User: The target is a nuclear transport factor 2 family protein from Propionibacteriales.

Target sequence: MEAAVNKQAAINGYAAFSAMDPEAAMKDISDSILWVVGGNNLLTGEYVGKQAVGDLWMKIVEKGFKTTPREFIAEGDKVVVLCDTELDGELGQTADVLSYDAEGKLVRFDTFGDEAVLDRVFPI

Starting nanobody, numbered sequentially like the target: QVQLQESGGGLVQPGGSLRLSCAASGTNIEDMVLGWYRQAPGKERELVASIFSSGFTFYAESVEGRFTISRDNVKNTLYLQMNSLKPEDTAMYYCRDIRAKSWGQGTQVTVSS

A model of the two together, with the target as the first chain:
Amino acid sequence: MEAAVNKQAAINGYAAFSAMDPEAAMKDISDSILWVVGGNNLLTGEYVGKQAVGDLWMKIVEKGFKTTPREFIAEGDKVVVLCDTELDGELGQTADVLSYDAEGKLVRFDTFGDEAVLDRVFPI
Amino acid sequence: QVQLQESGGGLVQPGGSLRLSCAASGTNIEDMVLGWYRQAPGKERELVASIFSSGFTFYAESVEGRFTISRDNVKNTLYLQMNSLKPEDTAMYYCRDIRAKSWGQGTQVTVSS
């Protein structure tokens, strides 16, 4: 979709997640969403579909995950979100890369910068 | 202070049903993100079902379609309806806000012939 429309969808999604409203957080997420977790930890891998993504979200929320977006940068079909984070009491920063389809649905989510924290909180 | 008390466990045959209750005091459960957890002997606690303040629910894959989480805001009580029970569902079951740090006593569910 248009970059400005994608940016607003991202803004709404992060606000809904912070409000603990997963239905609203998933409103603009595709049924075929690919959510990628890096690092070398128990969560590392690919999560396909809303059920798998929801299961992932519950695991990180259970460990006190919070994310505060500082900036949304949209161009083309992508939105980059710069976030301050907390997980299991550890503060961090991420760059999240959101890819949208022509219908304005999120089809891919990549996070960078959280691997070391994830490896410590979810050790193999 | 918020206190959550689990009840409703027991011995049941495979294929049977149980309904667990979690009575809350000290706050309204409608403001909480509540979950049912279980811990089988020798295993770690796992989240099996959760319900958000909005009413949205999530289930672990192992219980999807068999367990139903619900709440009654008037009675200030969380429920877990467990149908088609299997021996692998045998565990101590706990309720709590998923963001809390402490656990209650739990209620034992045993599925055996």
């Amino acid at each position: 979709m248009e970059a400005a429309v994608n940016k607003q969808a991202a803004i709404n999604g992060y606000a809904a997640f912070s409000a603990m409203d997963p239905e609203a957080a998933m409103k603009d997420i595709s049924d075929s969403i690919l959510w990628v977790v890096g690092g070398n930890n128990l969560l590392t891998g690919e999560y396909v579909g809303k059920q798998a993504v929801g299961d992932l979200w519950m695991k990180i929320v259970e460990k006190g995950f919070k994310t505060t977006p500082r900036e949304f940068i949209a161009e083309g079909d992508k939105v980059v979100v710069l976030c301050d984070t907390e997980l299991d009491g550890e503060l961090g920063q991420t760059a999240d890369v959101l890819s949208y389809d022509a219908e304005g649905k999120l089809v891919r989510f990549d996070t960078f910068g959280d691997e070391a924290v994830l490896d410590r909180v979810f050790p193999i | 202070q918020v206190q959550l008390q689990e009840s409703g466990g027991g011995l049941v045959q495979p294929g049977g049903s149980l309904r667990l209750s979690c009575a809350a005091s000290g706050t309204n459960i409608e403001d909480m993100v509540l979950g049912w957890y279980r811990q089988a002997p020798g295993k770690e606690r796992e989240l099996v079902a959760s319900i958000f303040s909005s009413g949205f629910t999530f289930y672990a894959e192992s219980v999807e379609g068999r367990f139903t989480i619900s709440r009654d805001n008037v009675k200030n009580t969380l429920y877990l309806q467990m149908n088609s029970l299997k021996p692998e569902d045998t565990a101590m079951y706990y309720c709590r806000d998923i963001r809390a740090k402490s656990w209650g006593q739990g209620t034992q569910v045993t599925v055996s012939s």

Every structure and outcome here comes from a prediction model, with nothing measured in a lab.

What does S54Y+F56K do in the binder's CDR2?

Model: It makes binding less likely, by the model. In the parent sequence, Ser54 grazes target Asp21 and Phe56 rests on target Pro22 and Glu23, but the variant has no reliable pose. Losing the ring against proline may be the cost, though the two mutations are not separated. Neither is kept.

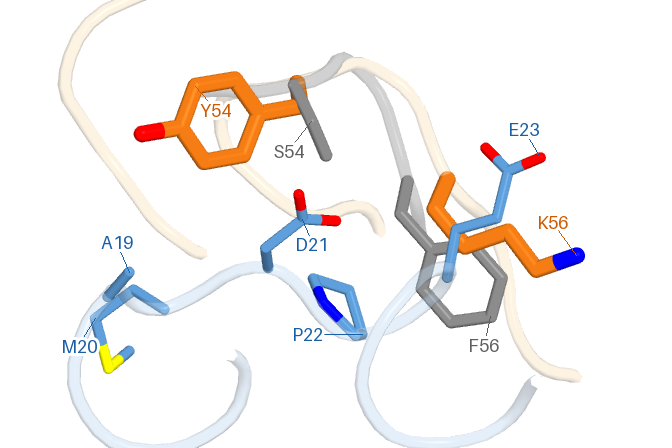
S54Y+F56K, with old side chains in gray, new ones in orange, and target residues Ala19 through Glu23 in blue. Throughout, dashed lines are the polar contacts of just the one model drawn; a bond that most other predictions lack is treated as absent in the text.

User: What about S54T alone?

Model: This variant is more likely to bind, the model predicts. Threonine only brushes target Asp21, as serine did, so the contacts do not explain the gain. Its branched side chain might steady the loop. S54T joins the parent sequence.

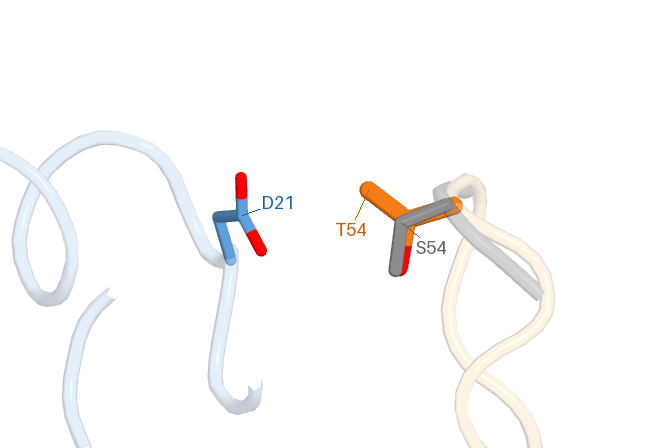
S54T beside target Asp21.

User: How does V33L+I98M fare, in CDR1 and CDR3?

Model: The predicted chance of binding rises, and both are kept. Binder Val33 lay against target Met20, whereas Leu33 only skims Met20 and Val61. Binder Met98 keeps isoleucine's contact with target Met58 and trades Val61 for Glu62. Elsewhere, binder Lys101 gains a salt bridge to target Asp88. That charge pair may help, but neither mutation can be credited alone.

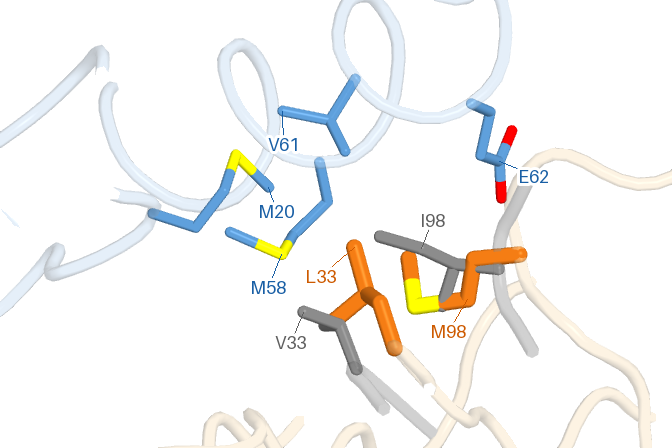
V33L+I98M with target Met20, Met58, Val61 and Glu62.

User: And F56T+F58M in CDR2?

Model: Binding becomes far less likely in the model. Binder Phe56 covered target Pro22 and Glu23, while binder Phe58 lay along target Gln51, Gly54, Asp55 and Met58. The variant cannot be placed confidently, perhaps because a small polar group and a flexible chain cannot replace two flat rings. The parent sequence stays.

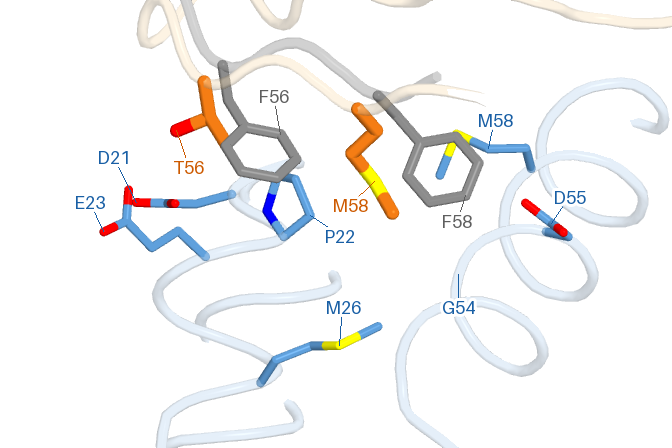
F56T+F58M near target Pro22, Glu23, Gly54, Asp55 and Met58.

User: What happens with F56M+F58Y?

Model: The model rates it far less likely to bind, and it is dropped. No dependable pose replaces the contacts of the two phenylalanines around target Pro22 and Gly54. Methionine is hydrophobic but lacks a flat face, and tyrosine adds a hydroxyl that needs a partner. Either could contribute.

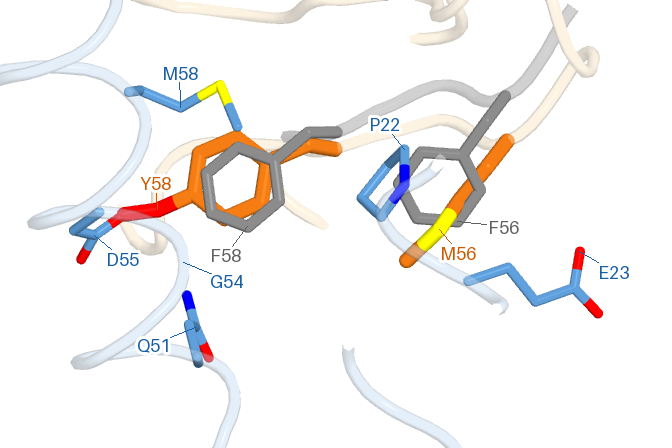
F56M+F58Y with target Pro22, Glu23, Gln51, Gly54, Asp55 and Met58.

User: What about S50V+F52V+F56H, all in CDR2?

Model: Predicted binding is much less likely, so none is kept. Binder Ser50 lightly touched target Met58, binder Phe52 nestled among target Met20, Pro22 and Met58, and binder Phe56 covered target Pro22 and Glu23. The variant finds no convincing pose. Shrinking one ring to valine and making the other more polar may leave this hydrophobic patch poorly covered.

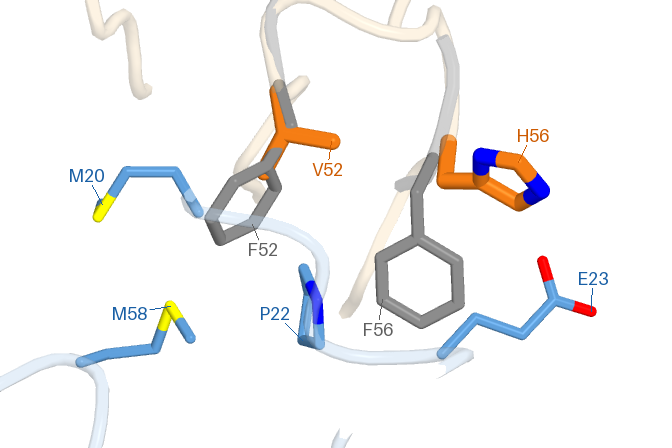
F52V+F56H from this variant, overlaid on the parent's pose, with target Met20, Pro22, Glu23 and Met58.

User: And S50H+F52I?

Model: It is far less likely to bind, by the model, and is discarded. There is no trustworthy pose to read new contacts from. Isoleucine may not span the target's two methionines and proline as Phe52 did, and histidine may crowd the spot where serine just reached target Met58.

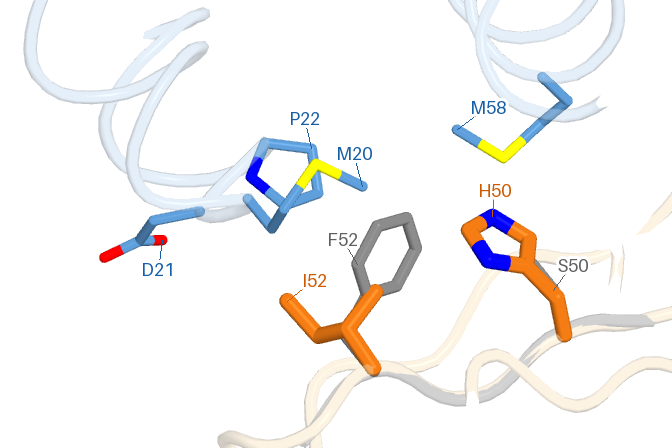
S50H+F52I overlaid on the parent's pose, with target Met20, Asp21, Pro22 and Met58.

User: What does F58Y do by itself?

Model: The modelled likelihood of binding falls sharply. Tyrosine hydrogen-bonds to target Asp55 and still leans on Asp55 and Met58, but loses phenylalanine's packing against target Gln51 and Gly54. In this parent sequence, the new bond apparently does not repay the change in fit. Phe58 stays.

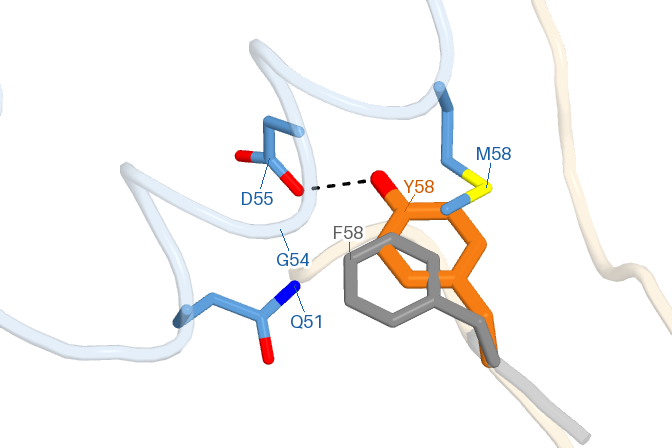
F58Y with target Gln51, Gly54, Asp55 and Met58.

User: How about F52M+K101R, in CDR2 and CDR3?

Model: This pair is predicted to be much less likely to bind. Binder Phe52 filled the patch at target Met20, Pro22 and Met58, and binder Lys101 paired with target Asp88, but the variant's placement is uncertain. Arginine preserves the charge, so the lost ring is the likelier cause, though it is not isolated. Neither mutation carries forward.

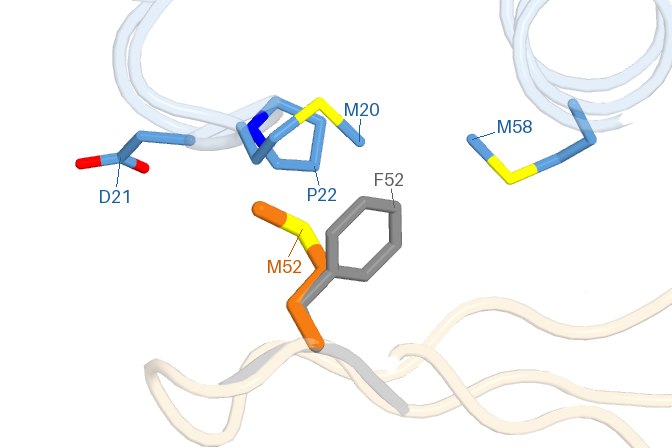
F52M overlaid on the parent's pose, with target Met20, Asp21, Pro22 and Met58.

User: What comes of F56A+F58L?

Model: The model makes binding far less likely and settles on no clear pose. Alanine removes most of the side chain that met target Pro22 and Glu23, and leucine probably lies less flat against the target helix at Gly54. The parent sequence is unchanged.

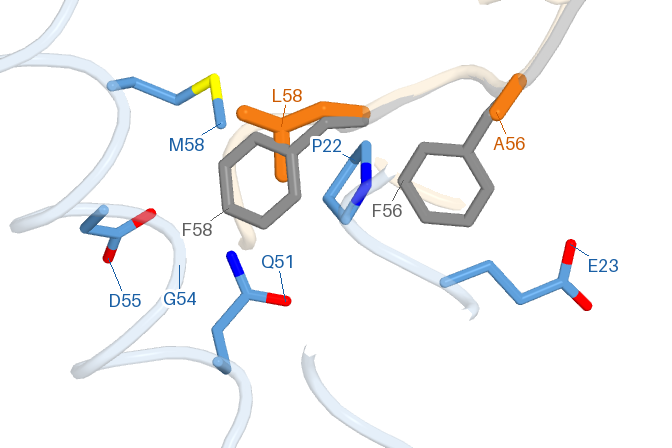
F56A+F58L overlaid on the parent's pose, near target Pro22, Glu23, Gly54 and Met58.

User: And F52V+F58V?

Model: Again the variant is far less likely to bind in the prediction, and it is set aside. Both binder rings touched target Met58, and without them no reliable pose emerges. Valine is hydrophobic but probably too short to cover the same surface.

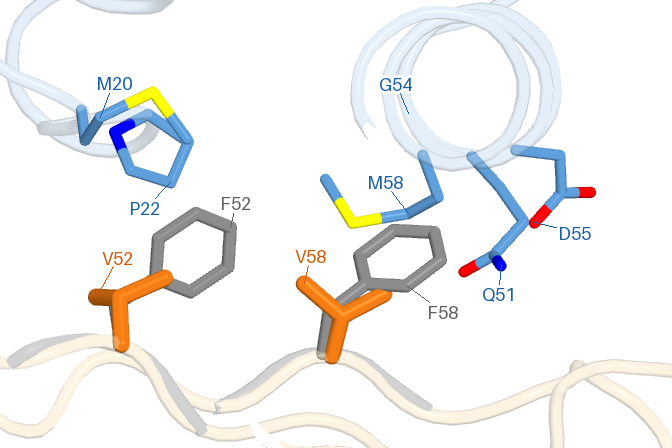
F52V+F58V overlaid on the parent's pose, near target Met20, Pro22, Gly54 and Met58.

User: What about F58Y+M98Y?

Model: Its predicted chance of binding drops steeply, so neither is kept. Binder Phe58 and Met98 both met target Met58, with Met98 also against target Glu62, and the variant cannot be placed with confidence. F58Y alone is already costly in this parent sequence, so the effect of a bulky ring at binder position 98 is unclear.

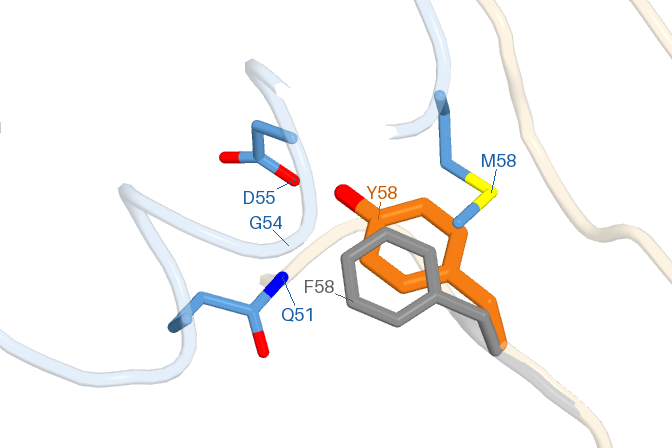
F58Y from this variant, overlaid on the parent's pose, with target Gln51, Gly54, Asp55 and Met58.

User: What does K101Q do in CDR3?

Model: By the model, it is less likely to bind. Lysine formed a salt bridge with target Asp88, whereas neutral glutamine makes no lasting target contact. The charge pair seems useful in this parent sequence, which keeps Lys101.

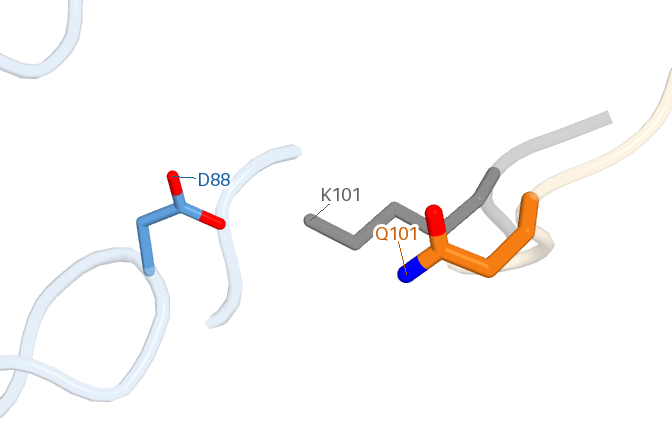
K101Q with target Asp88.

User: How does S53P+M98I fare, in CDR2 and CDR3?

Model: Binding is more likely, according to the model, and both enter the parent sequence. Binder Ser53 had no stable contact, but Pro53 presses against target Met20. Position 98 returns to isoleucine and still meets target Met58 and Glu62. Binder Leu33 also gains packing against target Met58, and binder Arg96 regains its starting salt bridge to target Glu62. Proline may add hydrophobic surface and stiffen the loop, though its share of the gain is not isolated.

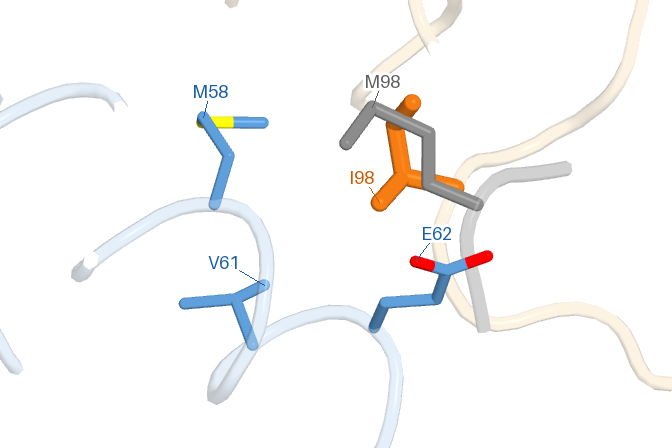
M98I with target Met58, Val61 and Glu62.

User: What does F58Y do in this parent sequence?

Model: The model finds it less likely to bind. Tyrosine retains phenylalanine's packing against target Gln51, Gly54, Asp55 and Met58, and adds hydrogen bonds to the side chains and backbone of Gln51 and Asp55. These contacts do not explain the decline, although stripping water from a hydroxyl can be costly. Phe58 remains.

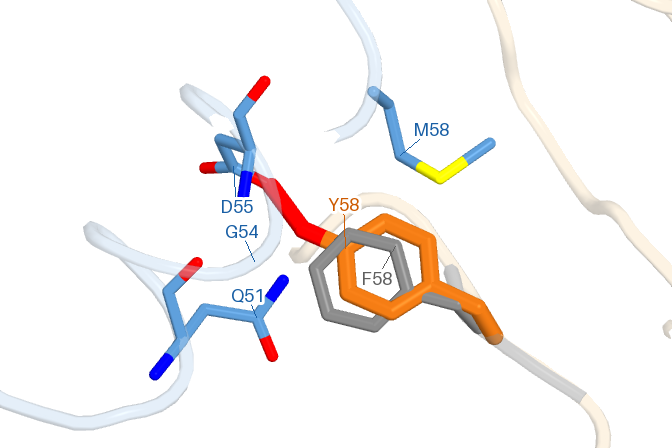
F58Y beside target Gln51, Gly54, Asp55 and Met58.

User: And M32T+F58Y+K101Q, across all three CDRs?

Model: Together they make binding more likely, by the model, and all are kept. Binder Met32 had no steady contact, while Thr32 grazes target Met20. Binder Tyr58 hydrogen-bonds to target Asp55 and rests on Asp55 and Met58, giving up Gln51 and Gly54. Binder Lys101 was by now only brushing target Asp88, so replacing it may cost little, and Gln101 skims target Glu62, Lys63 and Gly64.

Other contacts shift too. Binder Leu47 moves from target Met58 to Glu62, binder Arg96 hydrogen-bonds to that glutamate's backbone, and binder Ile98 reaches target Val61. Binder Leu33 loses target Met58, and binder Tyr59 loses its backbone hydrogen bond to target Gln51. Since F58Y and K101Q each hurt alone in earlier trials, the combination may seat the binder differently. M32T is never tested alone, so it cannot take the credit.

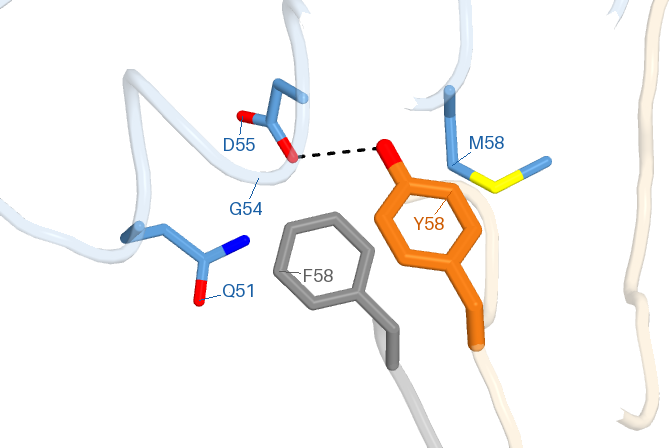
F58Y in the triple variant, with target Gln51, Gly54, Asp55 and Met58.

User: Which design is best overall?

Model: The one carrying M32T+V33L+S53P+S54T+F58Y+K101Q. The model places it confidently and rates it far more likely to bind than the start.

Its sequence: QVQLQESGGGLVQPGGSLRLSCAASGTNIEDTLLGWYRQAPGKERELVASIFPTGFTYYAESVEGRFTISRDNVKNTLYLQMNSLKPEDTAMYYCRDIRAQSWGQGTQVTVSS

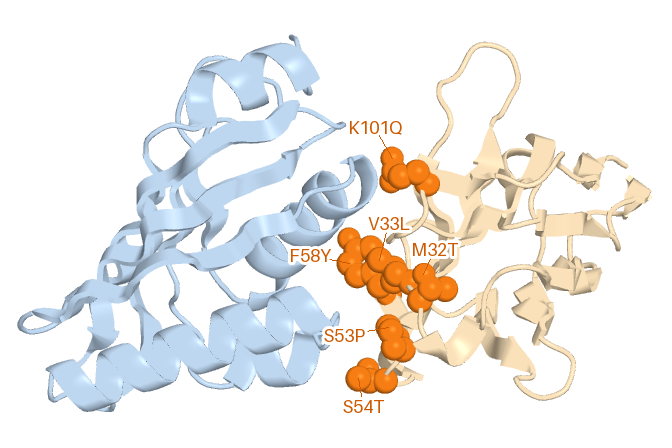
The whole final complex, with the target in pale blue, the binder in pale orange, and side chains that differ from the start as orange spheres.

User: What does this target want from a binder?

Model: The predictions favor an aromatic CDR2, with Phe52 on the target's Met20, Pro22 and Met58, Phe56 on its Pro22 and Glu23, and a ring at binder position 58 against its Asp55 and Met58. Phenylalanine is the safer ring there, since tyrosine comes out ahead only alongside M32T+K101Q. Nearby, the best design sets Pro53 against target Met20 and Thr54 against target Asp21.

Binder Tyr37 and Arg96 supply hydrogen bonds to target Glu62, while the binder's hydrophobic Leu47 and Ile98 cover target Glu62 and Val61. Binder Arg99 lies against target Met20 and Lys66, bringing two positive charges close, which no trial tests.

The predictions argue against replacing the CDR2 rings with small, flexible or charged side chains, although those replacements all come in combinations. They also caution against adding a hydrogen bond for its own sake, since the same mutation can fare differently as the rest of the binder changes.